# Shaping a minibinder against the N-terminal domain of DsbD

A phenylalanine sits in a loop of the target, with a pair of aspartates on one side and another phenylalanine on the other, so that aromatic rings and negative charge are close neighbours. The target is a gammaproteobacterial protein containing the N-terminal domain of the thiol:disulfide interchange protein DsbD.

Target sequence: MNIRFLLYSLAFLSGFIFPKAQFEENEILNVDEAFIMNSRILKNKIFISWEIKPGYYLYKKSISIIEGNNTLKHEYDIKNESTIFDDFFGESLIYKNKLSINANLLNIGLNESQDIKIIYQGCAEGKYCYPKRIKSL

Starting minibinder, 82 residues: ELEVVKSYKKNGILILQFRIYDDDDDDDYYGYLSVFYKKKRVLFPGAYDDDDDAELASDADVSAEDIKRAIEIVKEEAEEEQ

Modelled complex:
């Protein structure tokens, strides 16, 4: 009878499937393919959009627009915000699918000689997180 | 090009730190890249998040090739500890 209980326990555990964790892909997607960023400047505003590949996300807190030495205040035009538990950062706000933001440029005038940097960081869900991506325009 | 300068384990997290070198100038490095590994997950806390929140790391553009290399190295070390 005791051996039969052991077999029942094993059969019960076998109903719990782990196979997806077995397919370890060694392929690491280029960060610019996972997060396709586009930007444009129109008059005194900069507009930035991301196409975020399914299975990937961006950290809300990582997103910054830098003009010269100044961090711009940005507004969200399109966002799909949710919460995820990250083993490294704990509970974190993230964006999936599409993200669009805008900001007012500080030094506009008729000249456009300012250094603008876009900063963001994202992850392949359940796999790896990329370093911060810094794009100079 | 990456050079491992630290490798240790703390609180169940395997931690590697690399120096990042230019391809053509092996003598000059321009940043640090830290990699955390836990539960088969890899995290780059930040190429600039060294001891003093170094702005060098925040301005470094780590190539996809170096990212891939760092992930491979940390996974290989994690398997050896296995």
């Amino acid at each position: 009878m005791n051996i039969r209980f052991l077999l029942y326990s094993l059969a019960f555990l076998s109903g719990f499937i782990f196979p997806k964790a077995q397919f370890e892909e060694n392929e690491i997607l280029n960060v610019d393919e996972a997060f396709i960023m586009n930007s444009r400047i129109l008059k005194n505003k900069i507009f930035i959009s991301w196409e975020i590949k399914p299975g990937y996300y961006l950290y809300k807190k990582s997103i910054s627009i830098i003009e010269g030495n100044n961090t711009l205040k940005h507004e969200y035009d399109i966002k799909n915000e949710s919460t995820i538990f990250d083993d490294f950062f704990g509970e974190s706000l993230i964006y999936k699918n599409k993200l669009s933001i805008n900001a007012n440029l500080l030094n506009i005038g008729l000249n456009e000689s300012q250094d603008i940097k876009i900063i963001y960081q994202g992850c392949a869900e359940g796999k790896y997180c990329y370093p911060k991506r810094i794009k100079s325009l | 090009e990456l050079e491992v300068v630290k490798s240790y384990k703390k609180n169940g997290i395997l931690i590697l730190q690399f120096r990042i070198y230019d391809d053509d100038d092996d003598d000059d490095y321009y940043g640090y890249l830290s990699v955390f590994y836990k539960k088969k997950r890899v995290l780059f806390p930040g190429a600039y998040d060294d001891d003093d929140d170094a702005e060098l790391a925040s301005d470094a553009d780590v190539s996809a090739e170096d990212i891939k290399r760092a992930i491979e190295i940390v996974k290989e070390e994690a398997e050896e500890e296995q």

All structures and binding effects here are computed, not measured. Every mutation is in the binder, and each variant is compared with its parent, the best design up to that point. The starting design has no reliably modelled position on the target.

## 1. V42T and I71T

Threonine replaces Val42 in the binder's fourth strand and Ile71 in its helix, neither of which has assignable contacts. The variant underperforms in silico. It too lacks a dependable pose, so the structure offers no explanation.

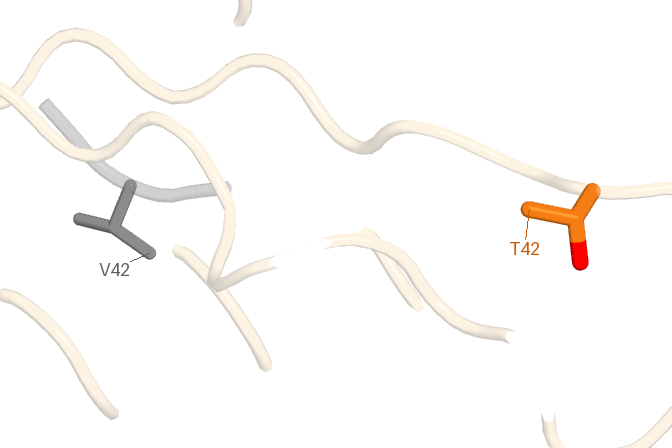
Close-up of V42T, with no target residue near enough to draw; close-ups show old side chains in gray, new ones in orange and target residues in blue. Each close-up shows one of several predicted models, with close polar atoms joined by dashes; a bond that most other predictions lack is treated as absent in the text.

## 2. I67T and I71L

Both mutations fall on helix isoleucines whose partners are unknown. Binding is predicted to be weaker than the parent's. The binder's placement remains uncertain, and the two effects cannot be separated.

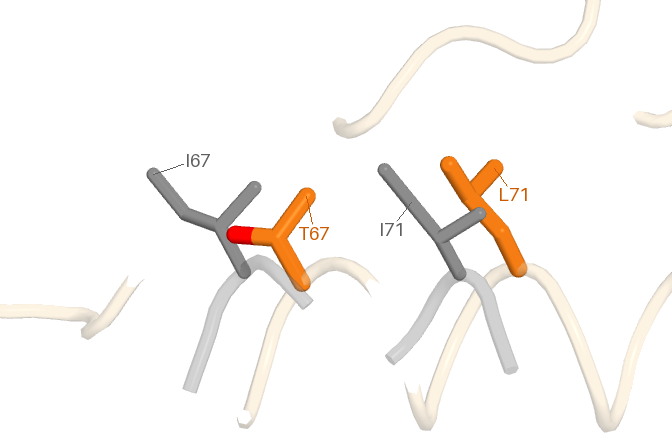
I67T and I71L, with no target residue close enough to show.

## 3. I71T

Here Ile71, still without a defined partner, becomes threonine on its own. This variant underperforms in silico, again with no trustworthy pose. Threonine is more polar and less suited to a helix, either of which might matter, and it may account for the loss in variant 1.

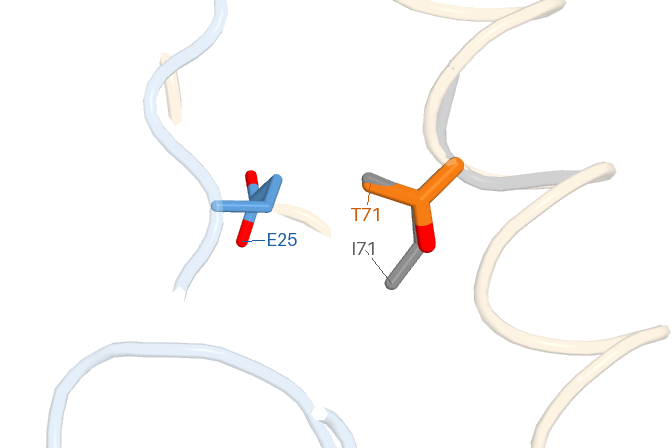
I71T and the target's Glu25.

## 4. R41M and L43M

Methionine replaces Arg41 and Leu43, whose side chains share a face of the fourth strand and have no established contacts. The variant is predicted to bind more tightly and becomes the parent.

A credible pose now emerges. Met41 lies against the target's Asp86 and Phe88, and Met43 against its Phe88, Phe89 and Cys129. Flexible, sulfur-containing chains probably mould well to these rings, though neither mutation can be credited alone.

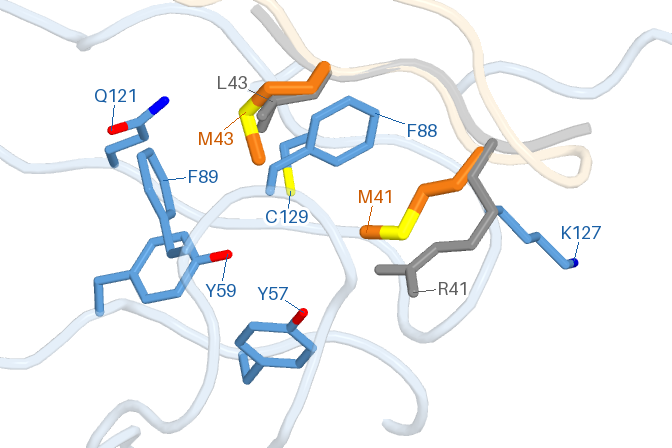
R41M and L43M among target residues including Phe88, Phe89 and Cys129.

## 5. M41R, V42A, F44E and E72Q

Met41, which touches the target's Asp86 and Phe88, reverts to arginine. Val42 pairs its backbone with the target's Lys127 and Cys129 and leans on Tyr128. Phe44 covers the target's Tyr130 and Pro131, while Glu72 has no persistent partner.

The variant underperforms badly in silico, and the pose dissolves. Adding charges and trimming valine plausibly spoils the strand's nonpolar contacts.

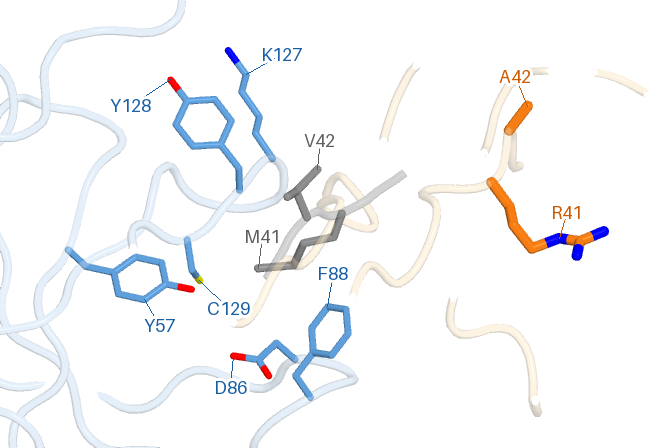
M41R and V42A near the target's Asp86, Phe88, Lys127, Tyr128 and Cys129.

## 6. M41D and D59Y

Aspartate replaces Met41 beside the target's Asp86 and Phe88, and tyrosine replaces Asp59, a loop residue with no lasting contact. Predicted binding is much weaker, with no reliable pose. A carboxylate facing an acidic, aromatic loop is the likelier culprit, but D59Y may contribute.

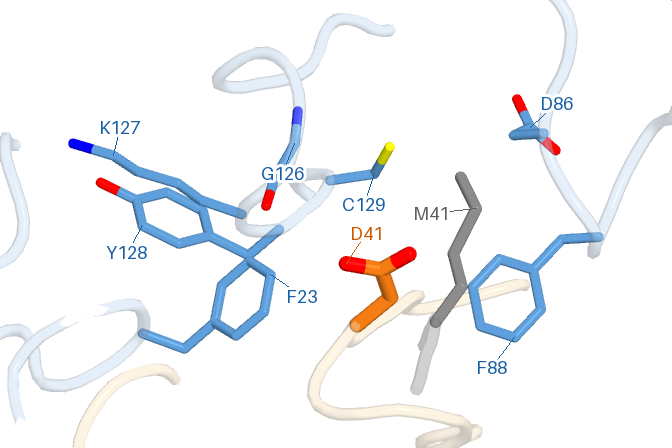
M41D with target residues including Asp86 and Phe88.

## 7. V42L, F44W, D61E and E72D

Val42, against the target's Tyr128, and Phe44, against its Tyr130 and Pro131, both grow. Asp61, salt-bridged to the target's Arg133, lengthens, and the unengaged Glu72 shortens.

Conservative as these mutations look, the variant is predicted to bind far more weakly. Its placement becomes uncertain, perhaps because the paired strand has little room for extra bulk.

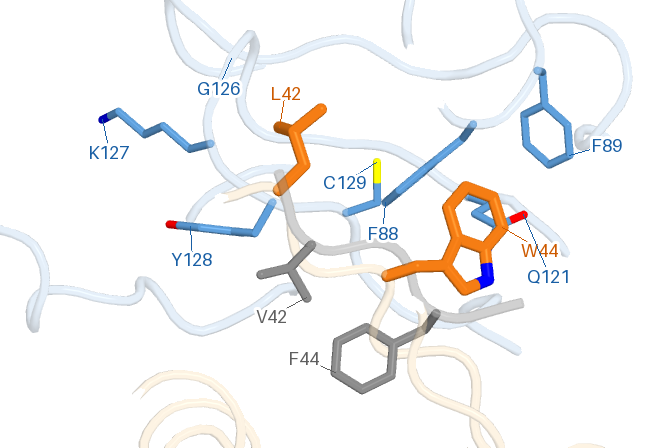
V42L and F44W with target residues including Lys127, Tyr128 and Cys129.

## 8. F36I, M41L, M43W and A64S

Phe36, in the third strand, and both methionines surround the target's Phe88, and all are replaced. So is Ala64, a helix residue touching the target's Asn30. In silico the variant underperforms by a wide margin and has no settled pose. Nonpolar character alone seems insufficient around Phe88, although the serine could share the blame.

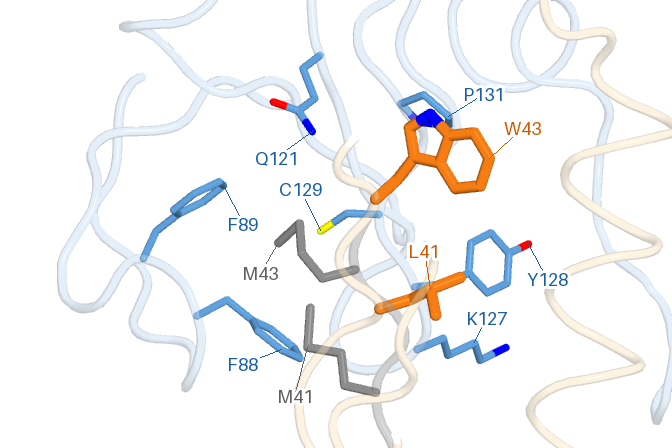
M43W and M41L near the target's Phe88, Phe89 and Cys129.

## 9. M41H

Histidine replaces Met41, which rests on the target's Asp86 and Phe88. The variant is predicted to bind more weakly.

In a shifted pose, His41 touches the target's Phe88 and Gly126 and hydrogen-bonds to Asp87 and the Gly126 backbone. The binder's Lys39 loses its salt bridge to Asp87. The new hydrogen bonds apparently do not make up for that loss and for methionine's fit.

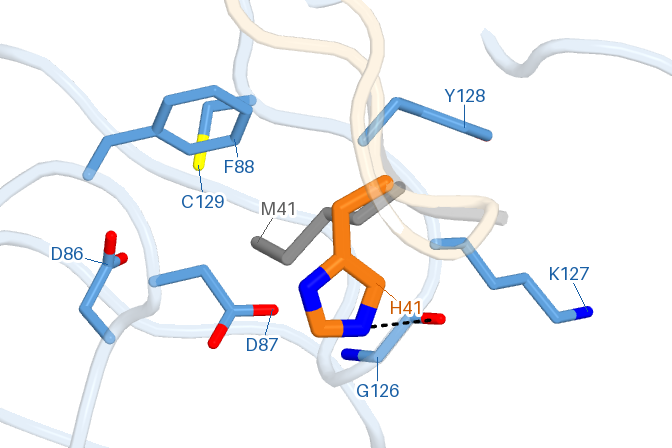
M41H with the target's Asp86, Asp87, Phe88 and Gly126.

## 10. M41A and I71W

Met41, on the target's Asp86 and Phe88, shrinks to alanine, while Ile71, on its Ile28 and Tyr128, swells to tryptophan. The variant underperforms heavily in silico and cannot be placed with confidence. A gap at one position or crowding at the other could be responsible.

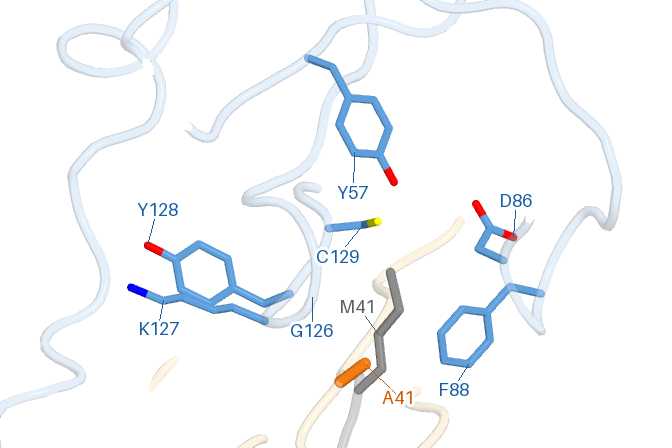
M41A with target residues including Asp86 and Phe88.

## 11. I67M

Ile67 in the helix, which touches the target's Pro131, becomes methionine. Tighter binding is predicted, and this variant takes over as parent.

Met67 keeps Pro131 and also reaches the target's Ile28, Tyr128 and Tyr130, presumably because an unbranched chain extends farther across this nonpolar patch. The pose shifts: the binder's Phe44 gives up Tyr130 but gains a backbone hydrogen bond with Cys129. Its Met43 now meets the target's Tyr59, and its Val62 meets Pro131.

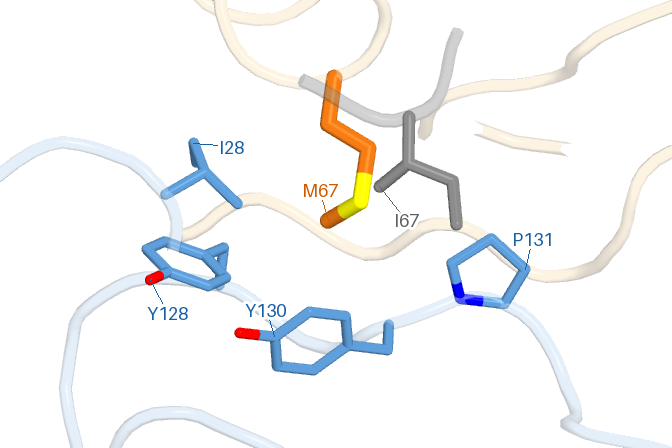
I67M with the target's Ile28, Tyr128, Tyr130 and Pro131.

## 12. F36S and G46D

Serine replaces Phe36, which contacts the target's Phe88, and aspartate replaces Gly46, which has no steady partner in the target. The pair underperforms in silico.

Ser36 still touches Phe88, and Asp46 forms a salt bridge with the target's Lys132. Losing the aromatic ring may cost more than that ion pair returns.

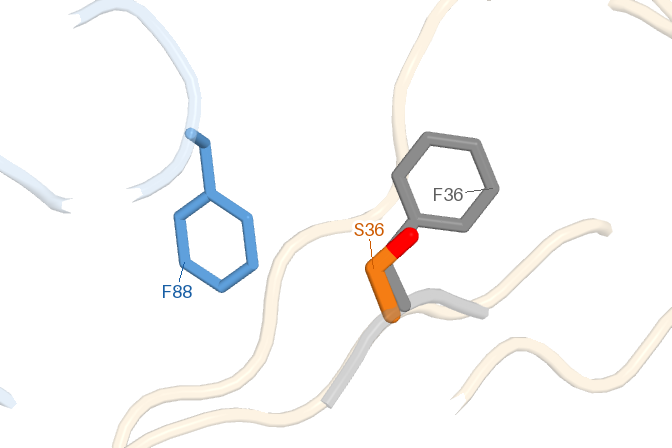
F36S and the target's Phe88.

## 13. K40G, P45S, A60Y and D61A

The loop residues Lys40 and Ala60 only graze the target's Lys127 and Arg133, respectively. Pro45 has no persistent contact, nor does Asp61 in this parent. The variant outperforms in silico, and all four mutations are carried forward.

Ala61 now rests against the target's Arg133, while the other positions engage no more than before. The binder's Ile13, Lys39 and Met43 lose contact with the target's Phe88, Asp87 and Tyr59, respectively. These contacts do not readily explain the gain.

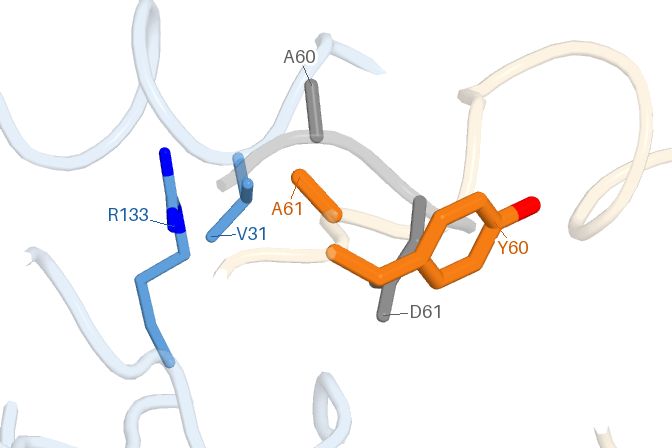
D61A and A60Y with the target's Val31 and Arg133.

## 14. Y37H

Tyr37, in the third strand, just brushes the target's Phe88 and becomes histidine. Predicted binding is essentially unchanged, so the parent stays. His37 is equally peripheral, which may explain the indifference, although the binder's Val42 loses contact with the target's Tyr128.

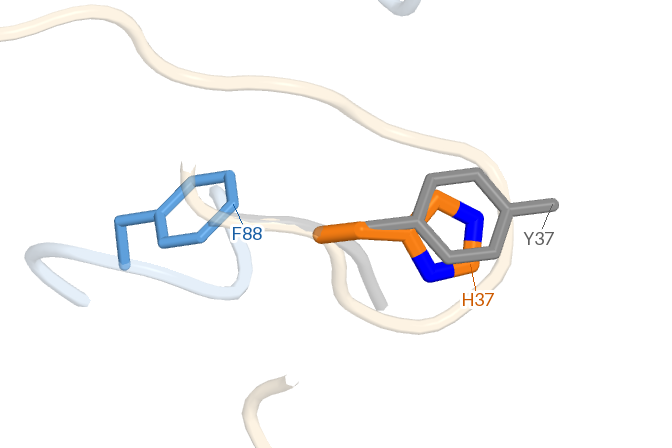
Y37H beside the target's Phe88.

## 15. G46Y and S58D

Gly46 skims the target's Pro131, and Ser58, in a loop, skims its Ile134. With tyrosine and aspartate in their places, the variant is predicted to bind much more tightly and becomes the parent.

Tyr46 lies against Pro131, Asp58 forms a salt bridge with the target's Lys117, and the binder's Ala64 picks up the target's Leu29. Aromatic rings pack well on proline, and the charges are complementary, so both mutations plausibly help, in unknown proportions.

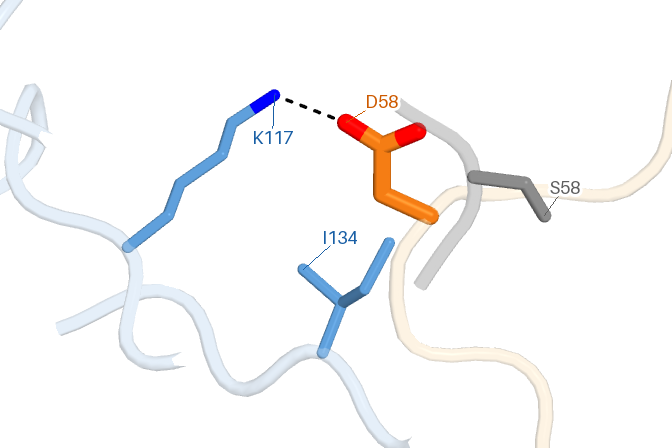
S58D with the target's Lys117 and Ile134.

## 16. M43I and S63K

Isoleucine replaces Met43, which sits on the target's Phe88 and Phe89, and lysine replaces Ser63, at the fringe of its Asn30. The variant underperforms sharply in silico, leaving no convincing pose. A branched chain may fit the rings poorly, or losing serine just before the helix may unsettle it.

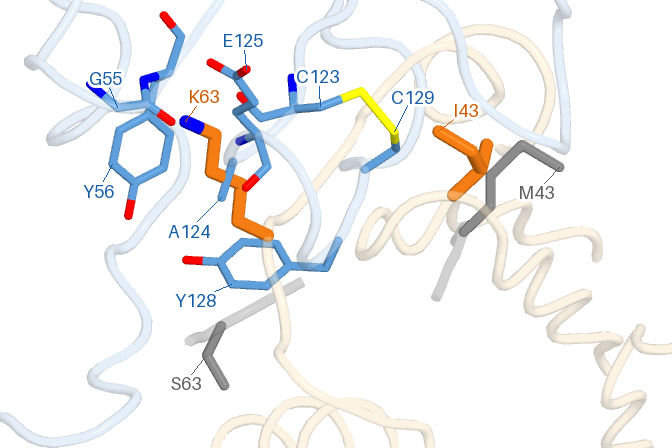
M43I and S63K with target residues including Tyr128 and Cys129.

## What the target asks of a binder

Variant 15 is the best overall, predicted to bind far more tightly than the start and with a confidently modelled interface. It carries K40G, R41M, L43M, P45S, G46Y, S58D, A60Y, D61A and I67M.

Final sequence: ELEVVKSYKKNGILILQFRIYDDDDDDDYYGYLSVFYKKGMVMFSYAYDDDDDAELADDYAVSAEDMKRAIEIVKEEAEEEQ

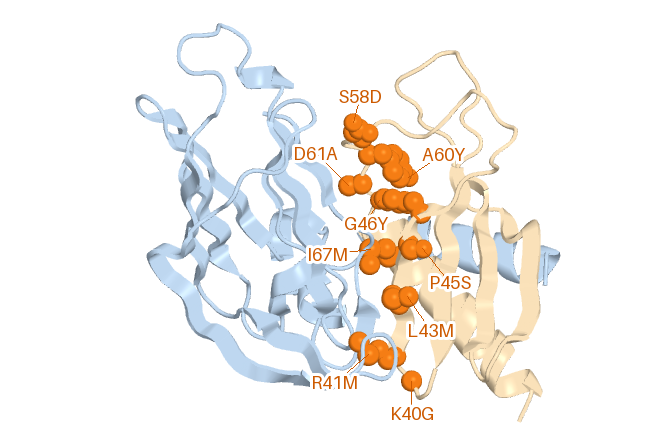
The final complex, with the target in pale blue, the binder in pale orange and side chains that differ from the start as orange spheres.

The predictions favor a binder strand paired with the target's own: Val42 hydrogen-bonds through its backbone to the target's Lys127 and Cys129, and Phe44 to Cys129. Beside it, they favor flexible nonpolar chains, Met41 and Met43, at the target's Phe88 and Phe89, with the binder's Ile13, Phe36 and Lys38 also surrounding Phe88.

From the helix, Ala64, Met67 and Ile71 cover the target's surface around Ile28 and Tyr128, with methionine preferred over isoleucine at 67. The best design also sets the rings of Phe44 and Tyr46 on the target's Pro131, Ala61 against its Arg133, and an acid, Asp58, opposite its Lys117.

The predictions argue against histidine at binder position 41 and, on the starting design, threonine at 71. More tentatively, since these mutations came in groups, they discourage charge at 41 or 44, resizing Val42, enlarging Phe44, removing the ring at 36, and replacing either strand methionine. An added hydrogen bond or salt bridge appears to be a poor trade when it costs a close nonpolar fit.